Biochemist: The target is the Fe-S cluster assembly protein HesB from Chloroflexota: MSIEVTDNAKMELLKTLERLSLEDGQYLRLTTPPSWTGPGDFGIVLDTEQDFDTKIEFNEQVVLLINEQLLSQYEKVIFDFKETPEGLSFALDIY

The starting nanobody is: QVQLVESGGGLVQAGGSLRLSCAASGSIYSNNVMGWYRQAPGKERELVAAISTGGSTNYADSVKGRFTISRDNAKNTVYLQMNSLKPEDTAVYYCNFRGYTDDLGLRIEINYWGKGTPVTVSS

The two are predicted to dock like this:
Amino acid sequence: MSIEVTDNAKMELLKTLERLSLEDGQYLRLTTPPSWTGPGDFGIVLDTEQDFDTKIEFNEQVVLLINEQLLSQYEKVIFDFKETPEGLSFALDIY
Amino acid sequence: QVQLVESGGGLVQAGGSLRLSCAASGSIYSNNVMGWYRQAPGKERELVAAISTGGSTNYADSVKGRFTISRDNAKNTVYLQMNSLKPEDTAVYYCNFRGYTDDLGLRIEINYWGKGTPVTVSS
């Protein structure tokens, strides 16, 4: 198991989806390079469901897609929504 | 991916000094904060000192005046000079590399953690 998505993160992702006007079949995806082309090693993008996606659900809604290849790259990752030095934020902790 | 290599820990007598180093390599975020956290047995991990790429520093009250954090941006390396060490400074010291990503209005703090380097301060 390479990533944990906490209930705090799932709840905030659900709130985020309520604020976004996504079309049917669009999802949020946690991604890494080479698919992620922005700064750093991680990003969240809009995408359609693909083979070997893990669907993260909260209240029977899909709140995040994570591809199996991402899950295999890391030994331990925690994706949370918590107090950080910069205030309340999503946080990834990479061990 | 960011990789962190820590060094400089060990055993030292009270009143002594140690210098910790942590080198970051890989996918370095241009704006980042590097620093040191410590965890003593039975306690939560706590901030010791942090420094931004711009040189802004933050210290725990318990180490102010005794510890100095610095960095070499060209080497992506952070240093912690620990002077006037006390037995209460005994802990495992963890390097932290903190960056940020933002898309779709979703700000994510990204924290990489080192494996830790033990520091023991004897009486």

Structural biologist: The structures and binding changes we discuss are all computed, not measured.

Biochemist: Numbering sequentially along each chain, the binder's CDR1 Tyr29 touches target Pro39 and Gly40 and hydrogen-bonds to Asp41's backbone. How does Tyr29Lys affect recognition?

Structural biologist: Predicted recognition suffers. Lysine has no reliable placement, so I can only suggest that its charge is unwelcome beside this loop.

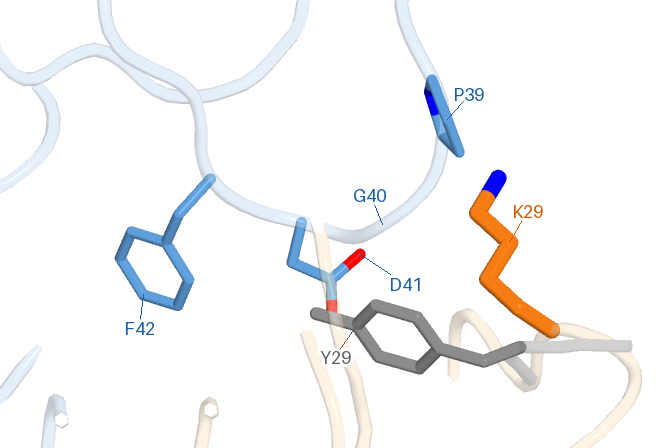
Tyr29Lys beside target Pro39, Gly40, Asp41 and Phe42, with the old side chain gray, the new one orange and target residues blue. Dashes in these pictures mark polar contacts in a single prediction; only those that persist from model to model count as bonds in the text.

Biochemist: In CDR3, Tyr112 hydrogen-bonds to target Asp41 and rests against it and Ile94. Could Tyr112Phe weaken the interaction?

Structural biologist: Unlikely; predicted binding stays similar, and the parent sequence stands. Phenylalanine loses the hydrogen bond but touches target Phe42 and Ile94, suggesting the hydroxyl is dispensable.

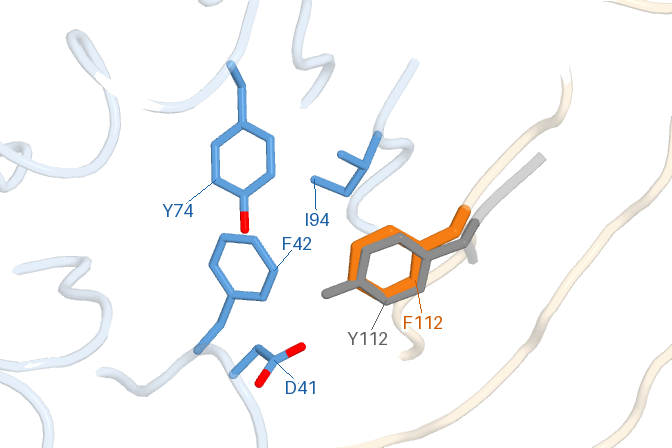
Tyr112Phe with target Asp41, Phe42, Tyr74 and Ile94.

Biochemist: CDR3's Glu109 touches target Thr84 and pairs its backbone with Phe90 and Leu92. Is Glu109Val better, worse or equivalent?

Structural biologist: A far better binder in the prediction, and it becomes the parent sequence. Valine keeps those contacts and adds target Ala91. Its branched, nonpolar side chain probably suits this strand pairing, and removing a negative charge near target Glu86 may help. Binder Arg98 gains a salt bridge to Glu86, while Tyr100 and Asn111 gain hydrogen bonds to target Glu86 and Asp93, respectively.

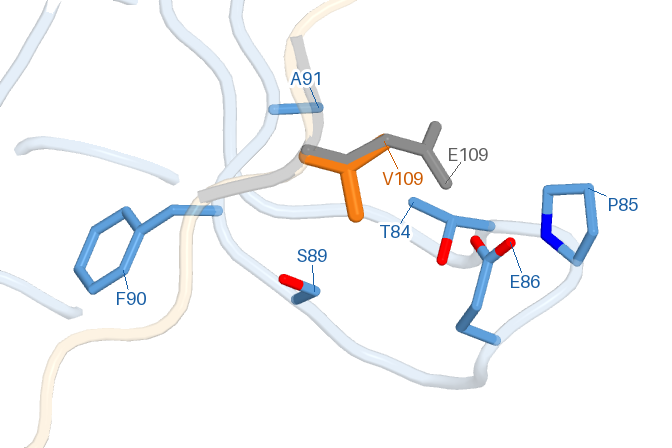
Glu109Val with target Thr84, Glu86, Phe90 and Ala91.

Biochemist: That valine now lies against target Thr84 and Ala91. What does Val109Gly do to recognition?

Structural biologist: Modelled recognition suffers badly. The backbone bonds at this position survive, but the side-chain packing disappears, and binder Trp113 loses its backbone pairing with target Ile94. Removing the charge seems insufficient: valine probably also supplies packing and stiffness.

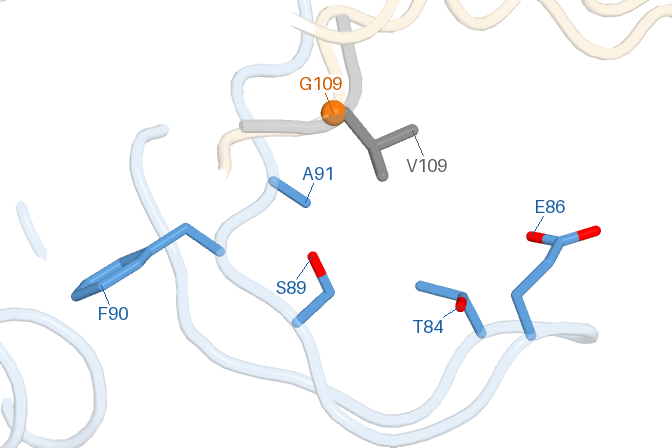
Val109Gly with target Thr84, Ser89, Phe90 and Ala91.

Biochemist: CDR3's Leu104 covers the target strand at Ile44, Val45 and Leu46. Could Leu104Gly weaken the interaction?

Structural biologist: Yes, a large loss is predicted. Glycine makes no lasting contact, probably leaving this hydrophobic patch uncovered.

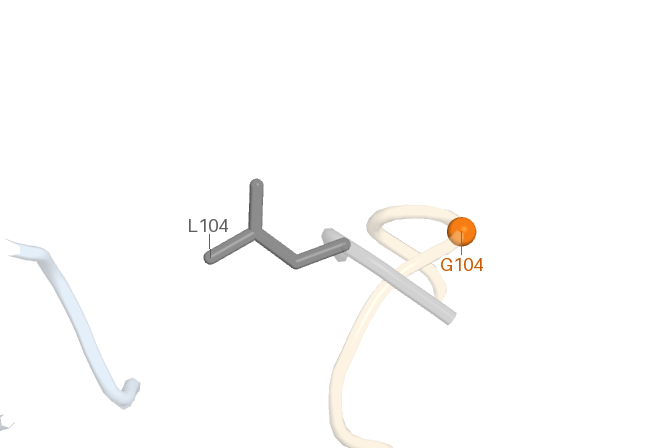
Leu104Gly, with the old binder laid onto the new pose and no target residue close enough to draw.

Biochemist: CDR3's Ile108 nestles among target Ile44, Phe90, Ala91 and Leu92. How would you rate Ile108Pro?

Structural biologist: A far worse binder by prediction. Its placement is uncertain, but proline restricts the backbone and may distort the neighbouring strand pairing.

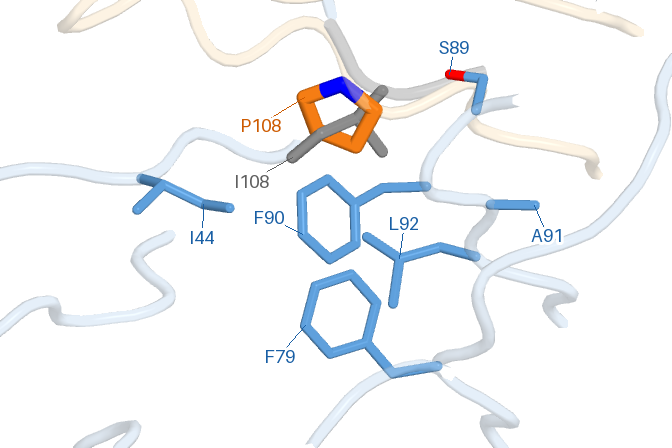
Ile108Pro with target Ile44, Phe79, Phe90, Ala91 and Leu92.

Biochemist: Back at binder Leu104, over target Ile44 to Leu46, can you help me understand the effect of Leu104Asn?

Structural biologist: Predicted recognition falls sharply, and no dependable pose emerges. Asparagine is close to leucine in size but polar, so I infer that this patch needs nonpolar surface as well as bulk.

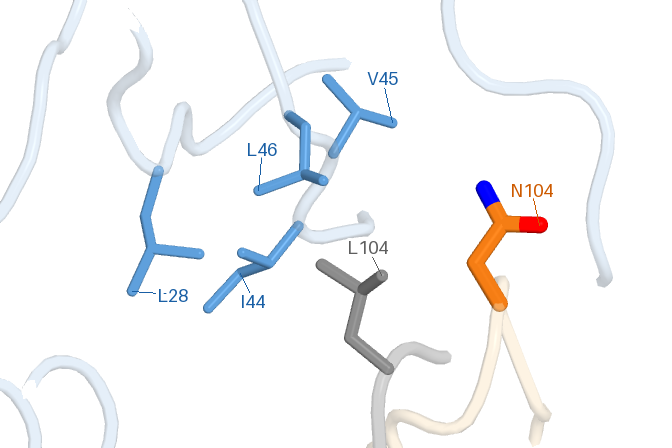
Leu104Asn laid onto the earlier design's pose, with target Leu28, Ile44, Val45 and Leu46.

Biochemist: Binder Tyr112 still contacts target Asp41 and Ile94. Could Tyr112Ser weaken binding?

Structural biologist: Yes, it is expected to weaken it greatly. The new contacts are uncertain. Since phenylalanine is tolerated and serine is not, the ring probably matters more than a hydroxyl.

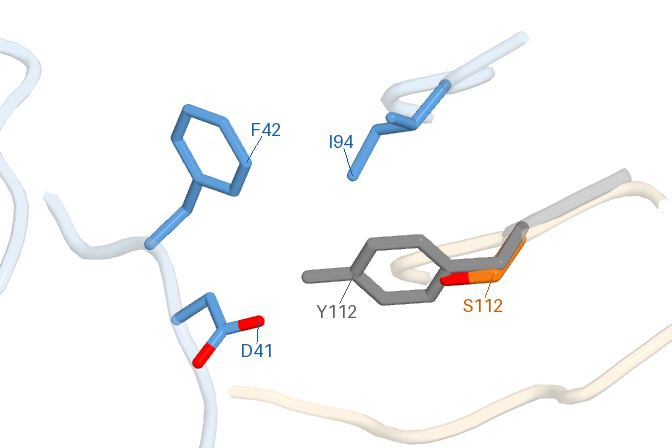
Tyr112Ser with target Asp41, Phe42 and Ile94.

Biochemist: CDR3's Asn111 pairs its backbone with target Leu92 and Ile94 and hydrogen-bonds to Asp93. Is Asn111Tyr better, worse or equivalent?

Structural biologist: Worse, as modelled. Tyrosine keeps the backbone pairing and touches target Ala91 and Asp93, but loses the hydrogen bond to Asp93. Binder Val109 also loses Ala91, and Tyr100 loses target Glu86. The ring may cost a useful polar contact while crowding its neighbours.

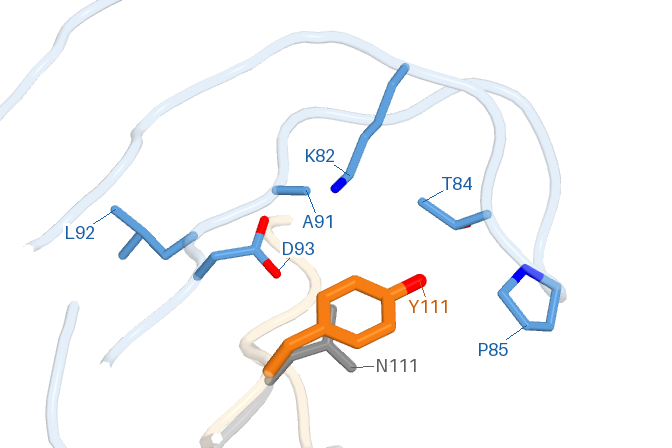
Asn111Tyr with target Lys82, Thr84, Ala91, Leu92 and Asp93.

Biochemist: CDR3's Asp103 leans on target Trp36. How does recognition respond to Asp103Ile?

Structural biologist: It suffers greatly in the prediction. Isoleucine keeps Trp36 and adds target Gly43 and Ile44, but binder Leu104 loses its hold on Ile44 and Val45. The added packing may come at the expense of a more valuable neighbour.

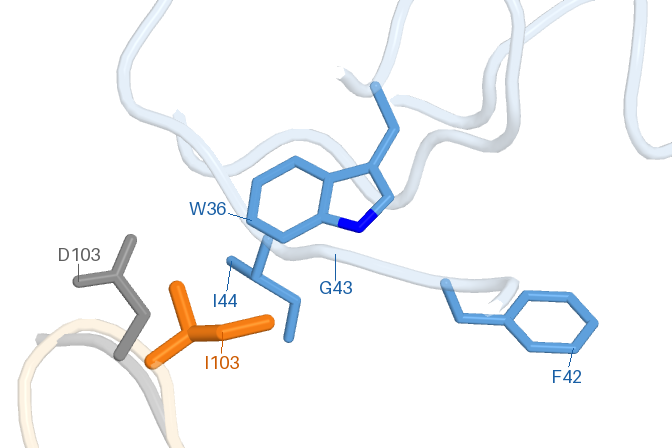
Asp103Ile with target Trp36, Phe42, Gly43 and Ile44.

Biochemist: Binder Ile108 sits against target Ile44 and the strand from Phe90 to Leu92. Could Ile108Trp weaken the interaction?

Structural biologist: Yes, the computed loss is large. Tryptophan reaches further, to target Leu30, Phe42 and Gly43, though neither it nor binder Val109 touches Ala91. The contacts alone don't explain so large a loss; perhaps the ring is too bulky to fit comfortably.

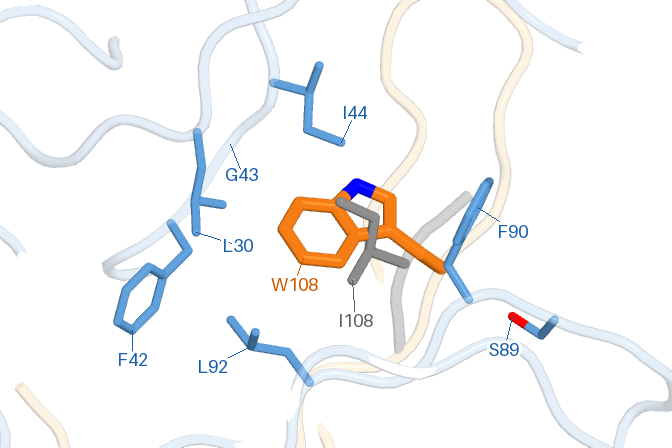
Ile108Trp with target Leu30, Phe42, Gly43, Ile44, Phe90 and Leu92.

Biochemist: Binder Tyr29 meets the target loop from Pro39 to Asp41. What is your assessment of Tyr29Ala?

Structural biologist: Equivalent in predicted binding, so the parent sequence keeps tyrosine. Alanine has no persistent contact, and binder Ser27 loses its hydrogen bond to target Asp41. The ring seems dispensable, so the earlier loss probably reflects lysine itself, although that trial has a different parent sequence.

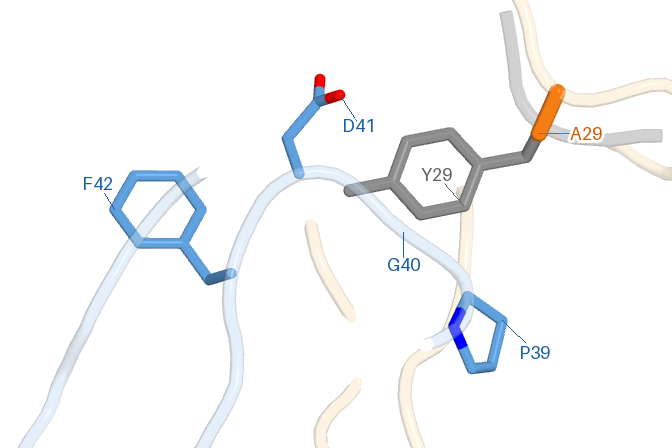
Tyr29Ala with target Pro39, Gly40, Asp41 and Phe42.

Biochemist: In the parent sequence, CDR1's Ser27 hydrogen-bonds to target Asp41. I wonder what Ser27Tyr does to recognition.

Structural biologist: Predicted recognition improves greatly, and the change joins Glu109Val in the parent sequence. Tyrosine trades the hydrogen bond for packing against target Pro39 and Gly40. Proline's ring and glycine's exposed backbone plausibly make a good seat for a flat aromatic side chain.

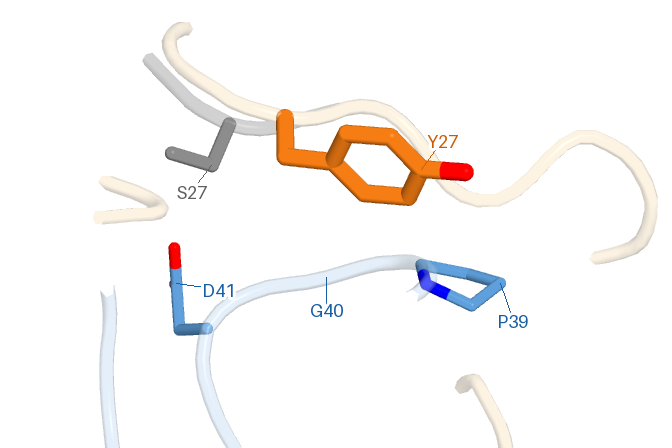
Ser27Tyr with target Pro39, Gly40 and Asp41.

Biochemist: In this parent sequence, CDR3's Tyr100 has no consistent contact with the target. Could Tyr100Ile weaken binding?

Structural biologist: Yes, weaker binding is predicted. Isoleucine touches target Glu86, and binder Asp103 gains contact with target Ile44 while binder Leu106 loses it. The loop may rearrange unfavourably, but these contacts give no clear cause.

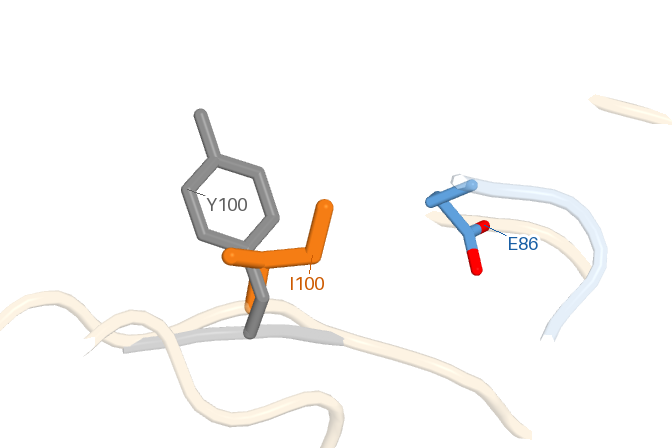
Tyr100Ile with target Glu86.

Biochemist: Binder Leu104 still covers target Ile44, Val45 and Leu46. Is Leu104Glu better, worse or equivalent?

Structural biologist: Far worse, by prediction. Glutamate touches the same residues, but burying a charge against them probably costs too much lost hydration. As with glycine and asparagine, leucine's nonpolar surface is missing.

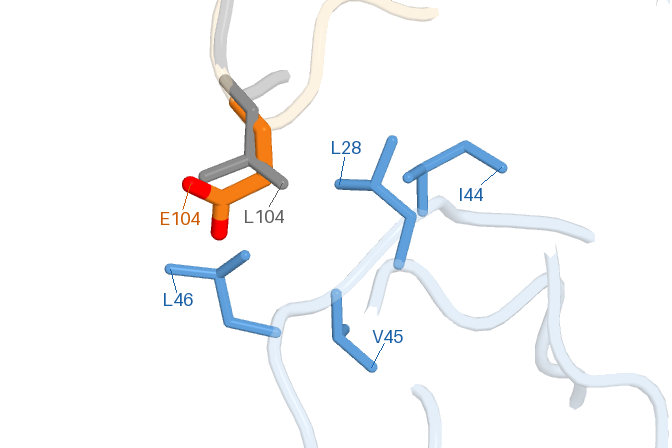
Leu104Glu with target Leu28, Ile44, Val45 and Leu46.

Biochemist: Binder Asp103 rests on target Trp36. How does Asp103Ser affect recognition?

Structural biologist: Modelled recognition improves, and the change enters the parent sequence. Serine leaves Trp36, touches target Ile44 and hydrogen-bonds to its backbone. Unlike isoleucine, it preserves binder Leu104's contacts, so a small, uncharged polar residue probably fits this strand edge better.

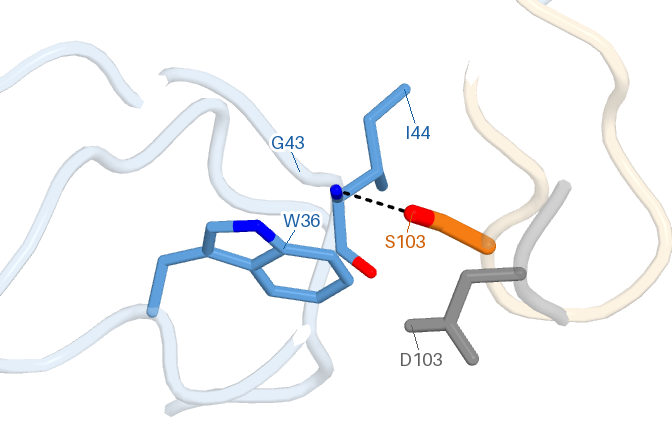
Asp103Ser with target Trp36, Gly43 and Ile44.

Biochemist: Which design comes out best overall?

Structural biologist: Ser27Tyr + Asp103Ser + Glu109Val, with a confidently modelled interface and far better predicted binding than the start. Its sequence is: QVQLVESGGGLVQAGGSLRLSCAASGYIYSNNVMGWYRQAPGKERELVAAISTGGSTNYADSVKGRFTISRDNAKNTVYLQMNSLKPEDTAVYYCNFRGYTDSLGLRIVINYWGKGTPVTVSS

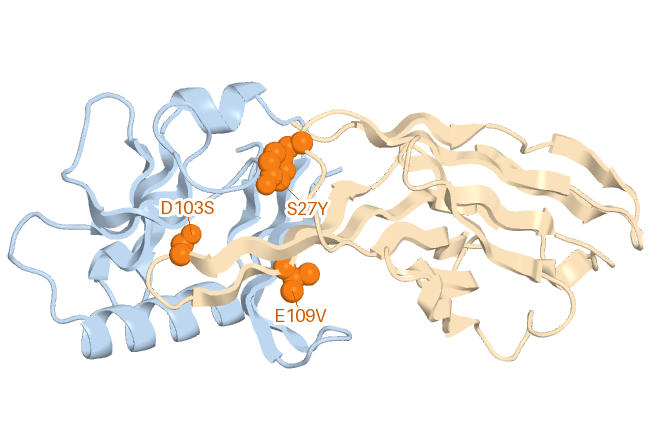
The final complex, with the target pale blue, the binder pale orange and the side chains from Ser27Tyr + Asp103Ser + Glu109Val as orange spheres.

Biochemist: So what does this target want from a binder?

Structural biologist: The predictions favor a binder strand whose backbone, at positions 109, 111 and 113, pairs with target Phe90, Leu92 and Ile94. Around it they favor fitted nonpolar side chains: leucine at 104, isoleucine at 108, valine at 109 and an aromatic ring at 112. Compact polar residues suit positions with a hydrogen-bond partner, namely serine at 103 for the target's Ile44 backbone and asparagine at 111 for its Asp93. In CDR1, tyrosine at 27 suits target Pro39 and Gly40, while position 29 tolerates alanine.

They disfavor glycine at 104 or 109, polar or charged residues at 104, proline or tryptophan at 108, serine at 112, tyrosine at 111, lysine at 29 and isoleucine at 100 or 103. Extra contacts seem a poor bargain when they dislodge a well-placed neighbour.